# Questions about a minibinder for phosphopantetheine adenylyltransferase

The target is phosphopantetheine adenylyltransferase, possibly one domain of it.

Target sequence: MRTAVYAGSFDPPTNGHLWMIEQGLKLFDRLHVAIGSNPSKSYTFDVDTRIAMLQQSLPSCERLTISHFDNRYLVDYAEEVGAHYILRGIRSPNDYEYERVMRHINGDMAPKVTTTFLMPPRDIAELSSSMIKGLTGPEGWQDTVCRYVPAPVMEQLQAHYSK

Starting design, a 68-residue minibinder: MIREVRLKLTADELDAAMYRLLEIDRENPGANIVAHVRPADDGPHDLNEVIVEPAEGAEPIQLWPDDQ

Co-folded model of the target and the binder:
């Protein structure tokens, strides 16, 4: 049984995140989508809202678990849930520079945990959650942003920024 | 014309391949490439399997010259 962890802030989730999750379910027998918290960052949506957005954006599937971890190394969380794989997306040379270093460090910390990379197609390319949030505000932003996020996320963005 | 490429690469070869794939993707706006990088099932340990294919519904593309 191959189990992977796909970690991120998902603040908010994007269509790029959904693509990665769908691919993870094709590549692995089980997938843990893990919302991670960095103590040095502030987040727009609380964890329960981010979990709900993911749950509402994805089909029900016994092979898929959505969870949260904070103030822990990802490899320690992966080992706790019995995952021997970490799934990461690569969109740019800067992403790869960062992720290759992290793959090395994580392998040193947890030799039984292996990092797998995906390079997603550009037409569903992940805009970062920060870039999505940066697109909100100008008149008509809803028509622009709706192209990059699933409908449950769009509803949360509208509630957060329009009220 | 290549629809799918499967490679088994050392760590150093993986670095070169990843930068080249990212460059090809950037230089070819009509191309829509998906790459999967994972540990190889077979062979010497620390080999990486790289699978490169067009995205679902995209046209096949030539990723490397045939006679390089």
């Amino acid at each position: 049984m191959r189990t992977a962890v796909y970690a991120g802030s998902f603040d908010p989730p994007t269509n790029g995140h959904l693509w990665m999750i769908e691919q993870g379910l094709k590549l692995f027998d089980r997938l843990h989508v893990a919302i991670g918290s960095n103590p040095s960052k502030s987040y727009t949506f609380d964890v329960d809202t981010r979990i709900a957005m993911l749950q509402q954006s994805l089909p029900s599937c016994e092979r898929l678990t959505i969870s949260h971890f904070d103030n822990r190394y990802l490899v320690d969380y992966a080992e706790e849930v019995g995952a021997h794989y970490i799934l990461r997306g690569i969109r740019s040379p800067n992403d790869y520079e960062y992720e290759r270093v992290m793959r090395h460090i994580n392998g040193d910390m947890a030799p039984k945990v292996t990092t797998t990379f995906l390079m997603p197609p550009r037409d569903i390319a992940e805009l970062s959650s920060s870039m999505i949030k940066g697109l909100t505000g100008p008149e008509g932003w809803q028509d622009t942003v709706c192209r990059y996020v699933p409908a449950p996320v769009m509803e949360q963005l509208q509630a957060h920024y329009s009220k | 014309m290549i629809r799918e490429v499967r490679l088994k690469l050392t760590a150093d070869e993986l670095d070169a391949a990843m930068y080249r794939l990212l460059e090809i993707d950037r230089e070819n706006p009509g191309a829509n490439i998906v790459a999967h990088v994972r540990p190889a099932d077979d062979g010497p340990h620390d080999l990486n399997e790289v699978i490169v294919e067009p995205a679902e519904g995209a046209e096949p593309i030539q990723l490397w010259p045939d006679d390089q």

Every structure and every verdict on binding below comes from computer prediction, not from measurement.

## Helix 1 beside P93 and M119

How would you characterise the impact of L22K on the bound state? The bound state is predicted to be destabilised relative to the baseline, which at this point is the starting design. L22 sits on the binder's helix 1, where its side chain lies against the target's I90, S92, P93 and M119. The model gives no trustworthy placement for K22, so its new contacts can't be read. A likely reason is charge: lysine brings a positive charge to a mostly greasy patch that leucine suits. The baseline stays as it was.

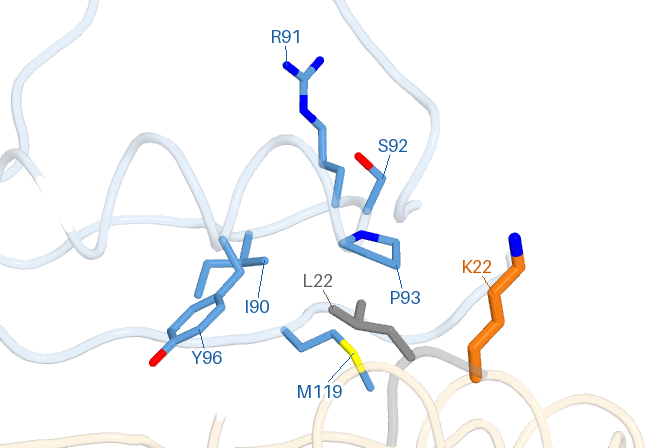
L22K on helix 1, with the old side chain in gray, the new one in orange and the target's residues, including I90, P93 and M119, in blue. Throughout, dashed lines are the polar contacts of just the one model drawn; the description keeps to bonds found in a majority of the models.

May I ask whether the variant carrying L21I and L22E together binds the target less or more avidly than the baseline? Less avidly, according to the prediction. Both residues are on the binder's helix 1. In the baseline, L21 rests against the target's M119, and L22 covers I90, S92, P93 and M119. Neither new side chain is placed reliably. Glutamate's negative charge probably fits poorly among those largely nonpolar neighbours, but the two mutations came together, so the loss can't be pinned on either. The baseline is unchanged.

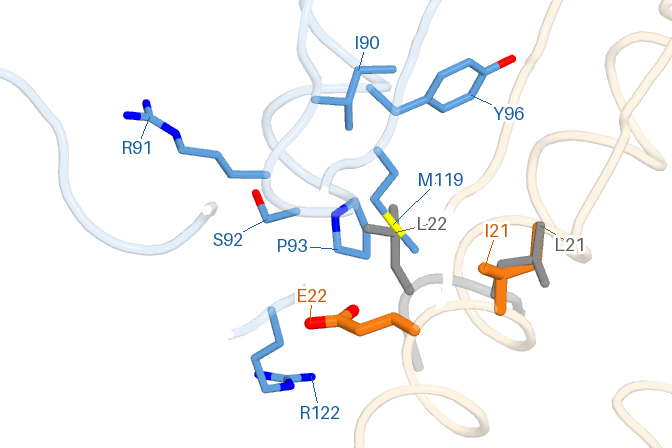
L22E and L21I on helix 1, near the target's I90, P93 and M119.

## Strand 2 beside M119 and W19

Would A35E strengthen how the binder grips the target? No, it is predicted to weaken the grip. A35 lies on the binder's strand 2, where its backbone pairs with the backbone of the target's M119 and its small side chain touches the same residue. The modelled position of E35 is too uncertain to say what becomes of either contact. The plausible problem is a larger, charged side chain set against the nonpolar M119. The baseline is kept.

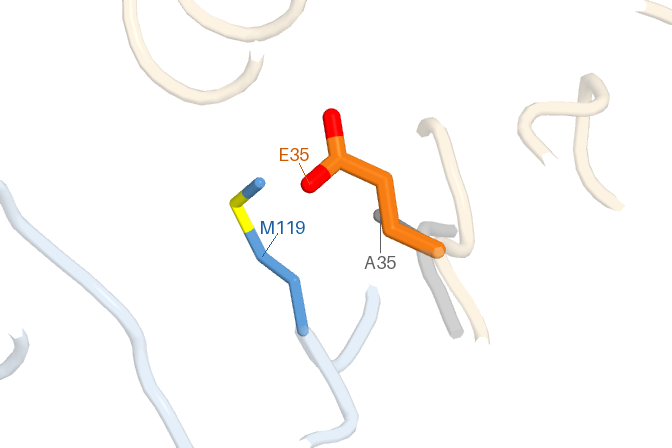
A35E on strand 2, with the target's M119.

I'm curious whether V34T leaves the target bound more firmly than the baseline does. No, just as firmly, by the prediction. V34, also on the binder's strand 2, nestles against the target's W19 and P121, and T34 touches the same two residues. Threonine is close to valine in size, which may be why the swap is tolerated even though it adds a hydroxyl. Elsewhere, the binder's N32 gains a side-chain hydrogen bond to the backbone of the target's D123. D15 loses its salt bridge with R100, and P29 loses a backbone hydrogen bond to R122. The variant isn't carried forward.

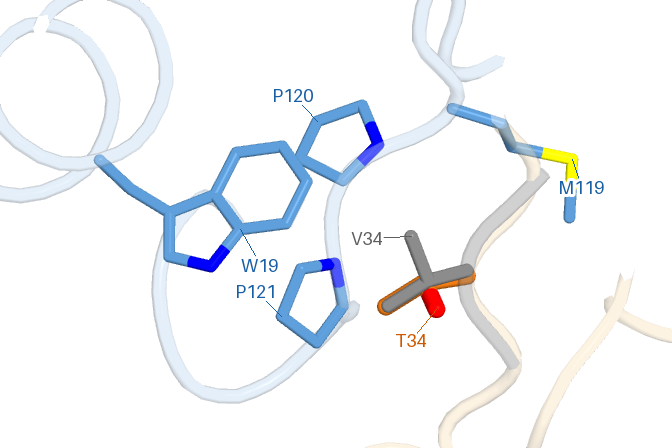
V34T on strand 2, with the target's W19, M119, P120 and P121.

Is A35D deleterious to binding of the target? Yes, it is predicted to be deleterious. This is the same strand 2 position as before, where the binder's alanine touches the target's M119 and pairs with its backbone. Aspartate is shorter than glutamate but carries the same negative charge, and again the model can't place it with any assurance. Since both acids fare worse than alanine, a charge facing M119 looks like the common fault, though that remains an inference. The baseline stands.

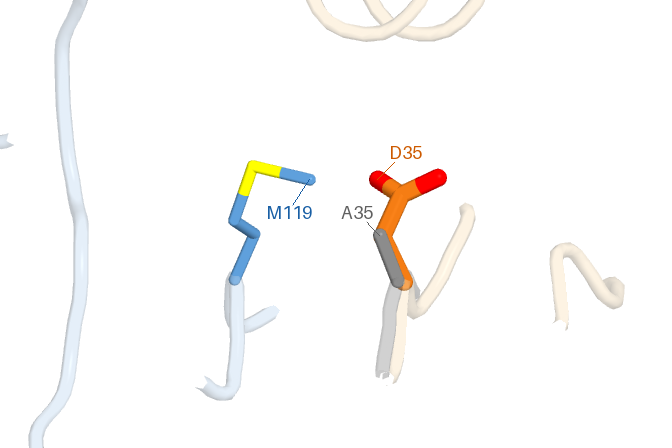
A35D on strand 2, with the target's M119.

## Helix 1, strand 2 and the loop between them

How would you characterise the impact of L14D on the bound state? The bound state is predicted to be destabilised. L14 is on the binder's helix 1, at the edge of the interface, making only glancing contact with the target's Y96 and R103. D14 has no dependable modelled position. An acid near the positively charged R103 might have been expected to help, so charge attraction doesn't account for the result. Losing leucine's nonpolar bulk may matter more, but such slight contacts don't settle it. The baseline is retained.

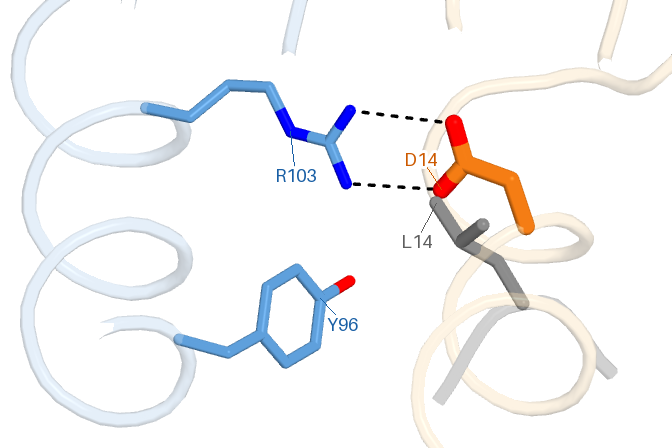
L14D on helix 1, with the target's Y96 and R103.

May I ask whether the H36Y variant binds the target less or more avidly than the baseline? About equally avidly, in the model. H36 sits on the binder's strand 2, against the target's L118. Y36 keeps that contact and reaches L27 as well, as a larger aromatic side chain can. Meanwhile, P29 in the binder's loop loses its backbone hydrogen bond to the target's R122. The gain and the loss may offset each other, although nothing here proves it. The mutation is not adopted.

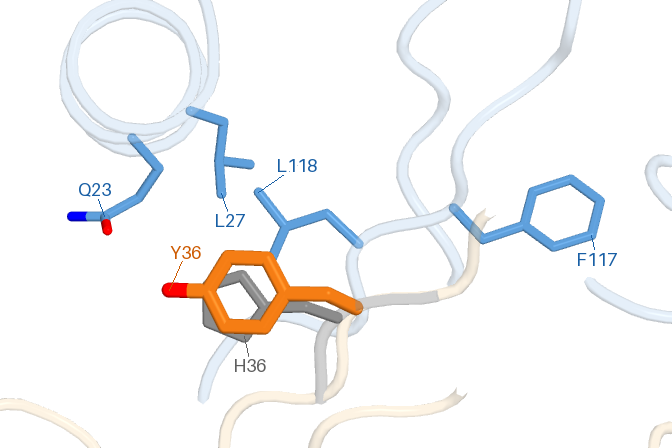
H36Y on strand 2, with the target's Q23, L27, F117 and L118.

Would L21Y strengthen how the binder grips the target? No, the prediction is a weaker grip. On the binder's helix 1, L21 rests against the target's M119. Y21 can't be placed reliably, so whether it keeps that contact is unknown. Tyrosine carries a polar hydroxyl that leucine lacks, and this may suit the greasy surroundings less well, but the contacts leave the cause open. The baseline does not change.

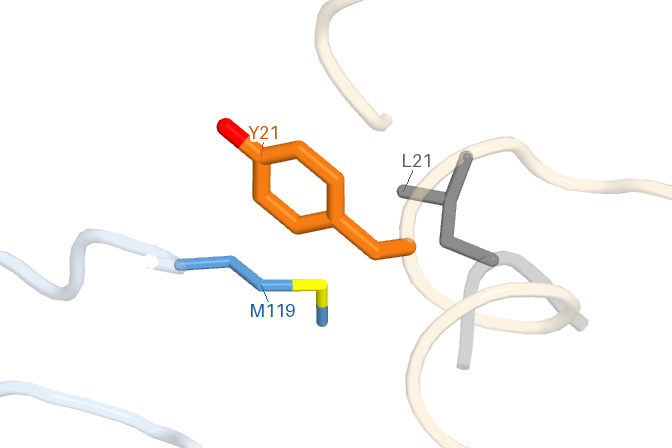
L21Y on helix 1, with the target's M119.

I'd appreciate your insight on whether I33V leaves the target bound more firmly than the baseline does. No, it is predicted to be held just as firmly. I33 lies in the binder's loop leading into strand 2, its side chain against the target's M119. V33 is slightly smaller and still nonpolar. It makes only light contact with M119, P120 and P121. Away from the mutation, the binder's D25 loses its salt bridge with the target's R122. The similarity between the two side chains probably explains the small effect. The baseline carries on as before.

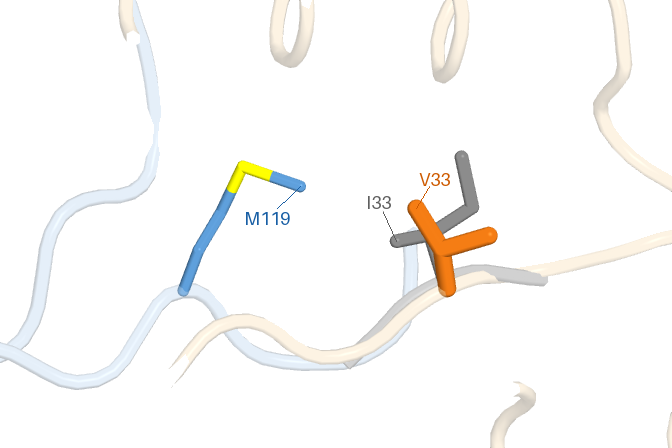
I33V in the loop before strand 2, with the target's M119.

## Strand 3 and strand 2 around R103 and F117

Is N48H deleterious to binding of the target? No, it is predicted to be advantageous, and by a large margin. N48 is on the binder's strand 3 and hydrogen-bonds to the target's R103. H48 does the same, so that contact alone can't explain the gain.

What does change is the pose: the whole binder shifts on the target. L14 now lies against R103, and D15 touches both Y96 and R100. In exchange, M18 lets go of I90, L22 of P93, and D25 of a backbone hydrogen bond to R122. The improvement may come from this rearrangement, but why histidine brings it about is not clear. N48H is carried forward as the new baseline.

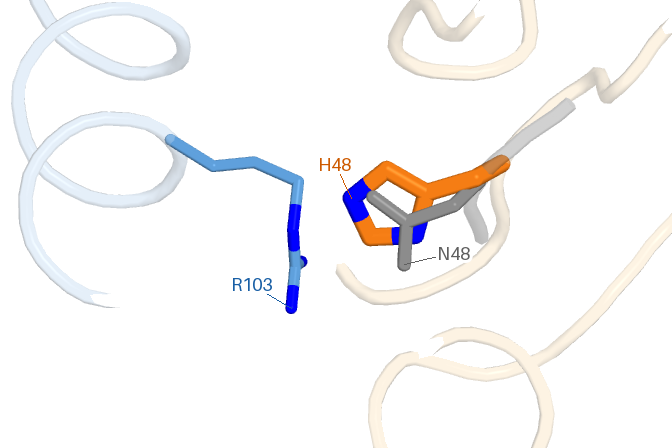
N48H on strand 3, with the old binder laid onto the new pose and the target's R103 shown.

How would you characterise the impact of A35I and P39E, made together, on the bound state? The bound state is predicted to be stabilised further. Both residues are on the binder's strand 2. In the shifted pose, A35 pairs backbone to backbone with the target's F117 instead of M119. I35 keeps that pairing and adds side-chain contact with F117, as a larger nonpolar residue plausibly would.

P39 touches the target's P111, whereas E39 comes near D108, a neighbour of like charge and so not an obvious benefit. Around them, L22 regains P93, V34 meets L118 and V37 meets R103, while L14 loses R103, D15 loses a salt bridge with R103 and L21 loses M119. The mutations can't be credited separately. Both join the new baseline.

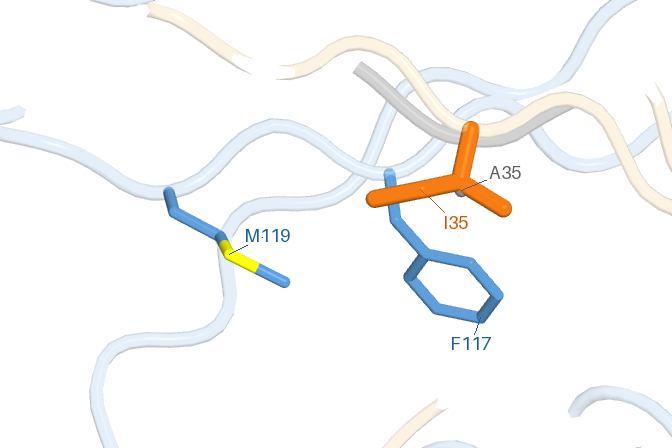
A35I on strand 2, with the target's F117 and M119.

May I ask whether the L21W variant binds the target less or more avidly than the baseline? Neither: the prediction is about equal. In the present pose, L21 on the binder's helix 1 only grazes the target's M119, and W21 does no more. The I35 contact with F117 drops out. With so little contact before or after, a bulkier nonpolar side chain may simply have little to gain here. The variant is set aside.

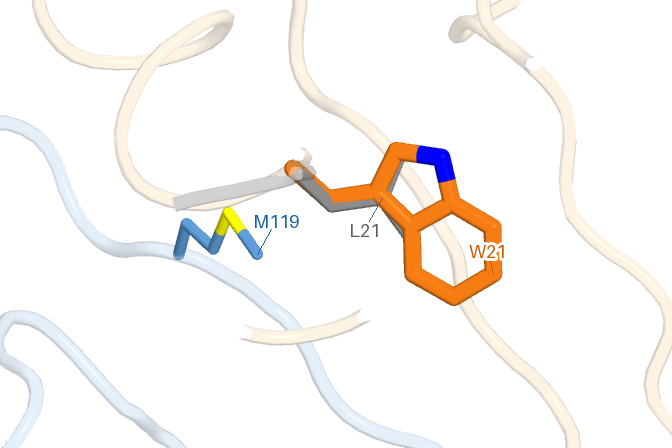
L21W on helix 1, with the target's M119.

## Helix 1 and strand 2 across Y96, R100 and F117

Would D15L strengthen how the binder grips the target? No, it is predicted to weaken the grip severely. D15, on the binder's helix 1, forms a salt bridge with the target's R100, hydrogen-bonds to Y96 and lies against both residues. L15 has no reliable modelled position, but its side chain has neither the charge nor the polar atoms to replace those bonds. That loss is the likely reason for so large a drop. The baseline keeps its aspartate.

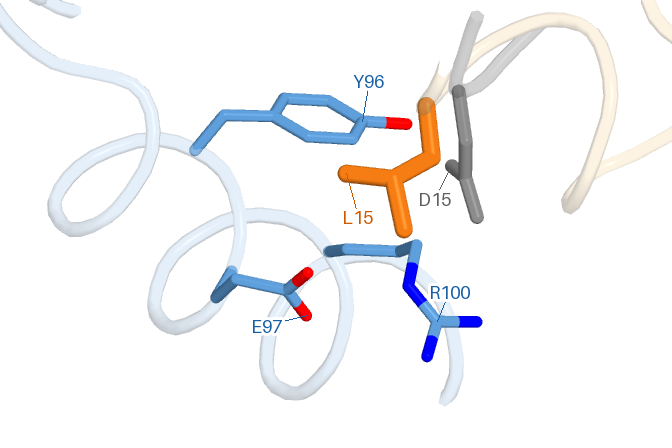
D15L on helix 1, with the target's Y96, E97 and R100.

I'm curious whether I33Q and R38W together leave the target bound more firmly than the baseline does. No, much less firmly, the prediction says. In the binder's loop, I33 lightly touches the target's F117, L118 and M119, and Q33 touches the same three. On strand 2, R38 lies against T114, and so does W38. The listed contacts therefore don't explain the large loss. The polar glutamine and the missing arginine charge are both suspects, and neither can be singled out. Neither mutation is kept.

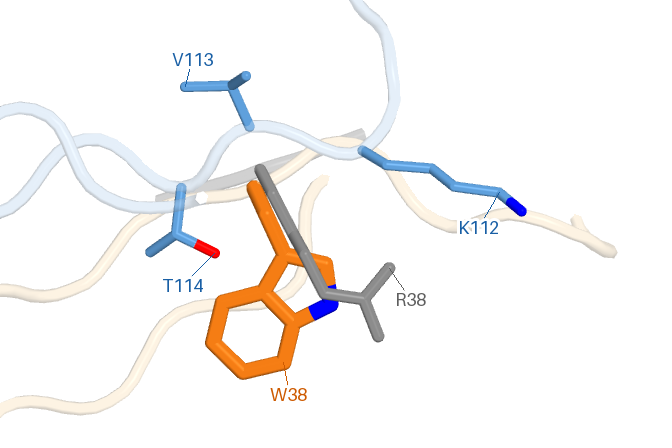
R38W on strand 2, with the target's K112, V113 and T114.

Is A55S deleterious to binding of the target? No, it is predicted to be roughly neutral. A55 is in a loop of the binder and has no lasting contact with the target in this pose. S55 adds only a fleeting touch on the target's Q23. A small side chain replacing another small one at the margin would be expected to matter little. The baseline remains the same.

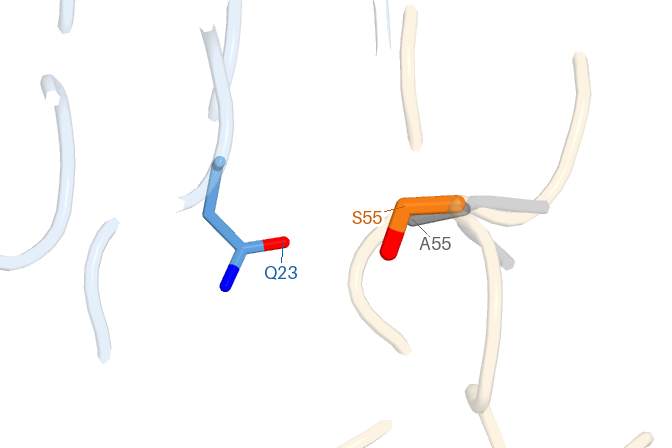
A55S in a binder loop, with the target's Q23.

How would you characterise the impact of L22W combined with D41Y on the bound state? The bound state is predicted to be destabilised. On the binder's helix 1, L22 covers the target's I90, S92, P93 and M119. W22 keeps the last three, loses I90 and gains a side-chain hydrogen bond to the backbone of R91.

In a loop, D41 gives up its salt bridge with K112. Y41 instead lies against P111 and K112 and hydrogen-bonds to the backbone of K112. E39 gains a salt bridge with R103, but Y19 loses its contact with Y96 and its hydrogen bond to E97, and I35 loses F117. Tryptophan's bulk may disturb the helix contacts, though the paired mutation prevents a firm assignment. The baseline holds.

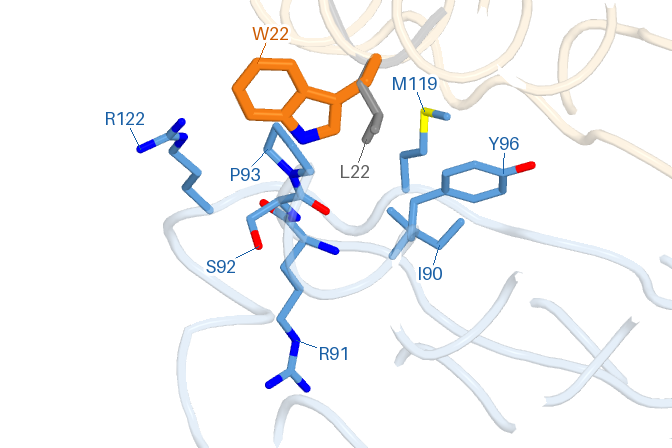
L22W on helix 1, with target residues including I90, R91, S92, P93 and M119.

May I ask whether the V37H variant binds the target less or more avidly than the baseline? Far less avidly, by the prediction. V37 is on the binder's strand 2, against the target's R103 and F117, with its backbone paired to that of T115. H37 keeps the pairing and the R103 contact but loses F117. Swapping a nonpolar side chain for a more polar one beside F117 is a likely part of the cause. On helix 1, L14 gains Y96, and M18 and L21 gain M119, while D15 and Y19 lose contact with Y96 and M18 loses F117. Valine stays in the baseline.

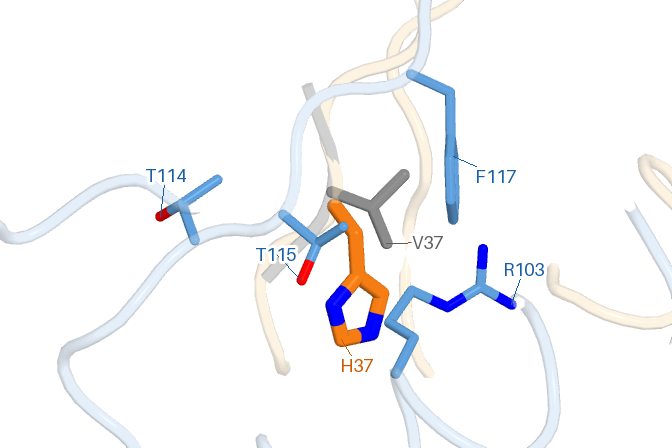
V37H on strand 2, with the target's R103, T114, T115 and F117.

Would A11S strengthen how the binder grips the target? Yes, it is predicted to strengthen binding. Yet A11, on the binder's helix 1, has no lasting contact with the target, and neither does S11. Elsewhere, I35 gains contact with the target's M119, and E39 with G107. Those additions accompany the improvement, but nothing shows how a serine at position 11 would produce them, so the cause is unexplained. A11S is carried forward into the new baseline.

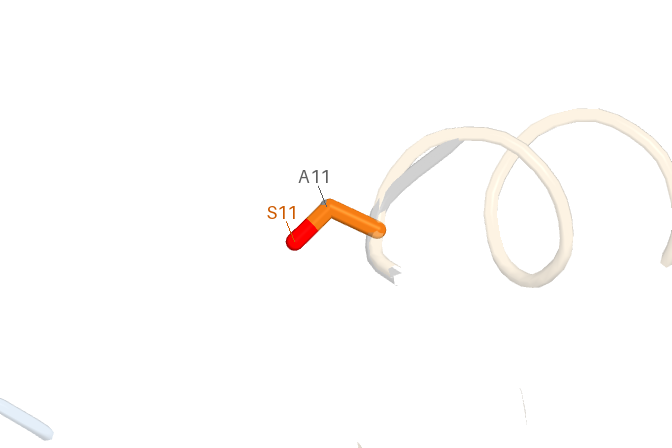
A11S on helix 1, where no target residue is close enough to be drawn.

I'd value your view on whether I35A and A58G together leave the target bound more firmly than the baseline does. No, far less firmly, in the model. On the binder's strand 2, I35 lies against the target's F117 and M119. A35 keeps the backbone pairing with F117 but loses both side-chain contacts. A58, in a loop, touches nothing on the target, and nor does G58.

L22 also loses P93, and E39 loses G107 and P111, while L21 gains M119, N32 gains W19 and I33 pairs with the backbone of M119. The lost nonpolar bulk at position 35 is the likelier culprit, but A58G was never tested alone. The baseline is unchanged.

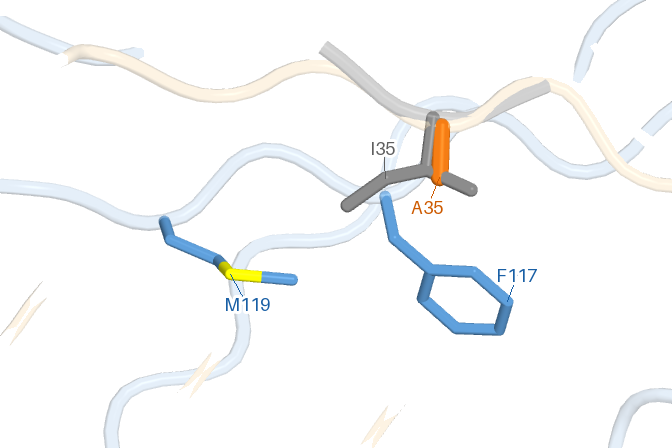
I35A on strand 2, with the target's F117 and M119.

## The design that results

Which design is the best overall? It is the starting sequence with A11S, A35I, P39E and N48H, and it is predicted to bind far better than the start.

Final design: MIREVRLKLTSDELDAAMYRLLEIDRENPGANIVIHVREADDGPHDLHEVIVEPAEGAEPIQLWPDDQ

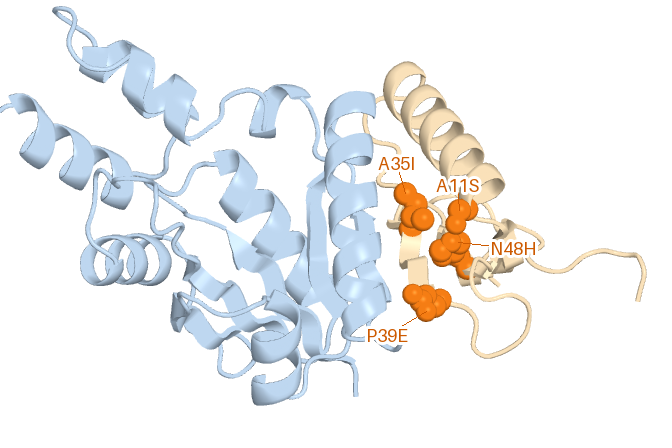
The whole final complex, with the target in pale blue, the binder in pale orange and the side chains that differ from the start as orange spheres.

## What this target wants from a binder

Which positions carry the interface? In the final model, helix 1 and strand 2 do most of the work, with H48 on strand 3 bonded to the target's R103.

What does helix 1 need? The predictions favor an acid at position 15, facing the target's R100 and Y96; leucine there costs a great deal. At position 22 they favor leucine against I90, S92, P93 and M119. Lysine alone is worse, and glutamate and tryptophan are worse in paired variants. Position 14 appears to prefer leucine to aspartate. Position 21 is harder to read: tyrosine is worse in the starting pose, while tryptophan is neutral in the later one. M18 and Y19 also make contacts in the final model, but they were never varied.

What does strand 2 need? Nonpolar side chains facing F117 and M119. Valine at 37 is strongly preferred to histidine. At 35, acids are worse than alanine in the starting pose, and isoleucine appears in a favorable pair and is missed in an unfavorable one, so its value is likely but not isolated. Positions 34 and 36 each tolerate the one change tried.

What remains in doubt? Histidine at 48 brings a large predicted gain along with a new pose, though its own bond is not new. Serine at 11 helps without touching the target. E39 sits near the like-charged D108, and its separate effect is unknown. At position 33, valine is neutral, while glutamine was tried only alongside R38W.

What should be avoided? The predictions speak against placing charge in the greasy patch around P93 and M119, removing the acid that meets R100, and trading nonpolar contact with F117 for polarity. They also advise looking beyond single contacts, since two of the three improvements can't be explained by the mutated residue's own contacts.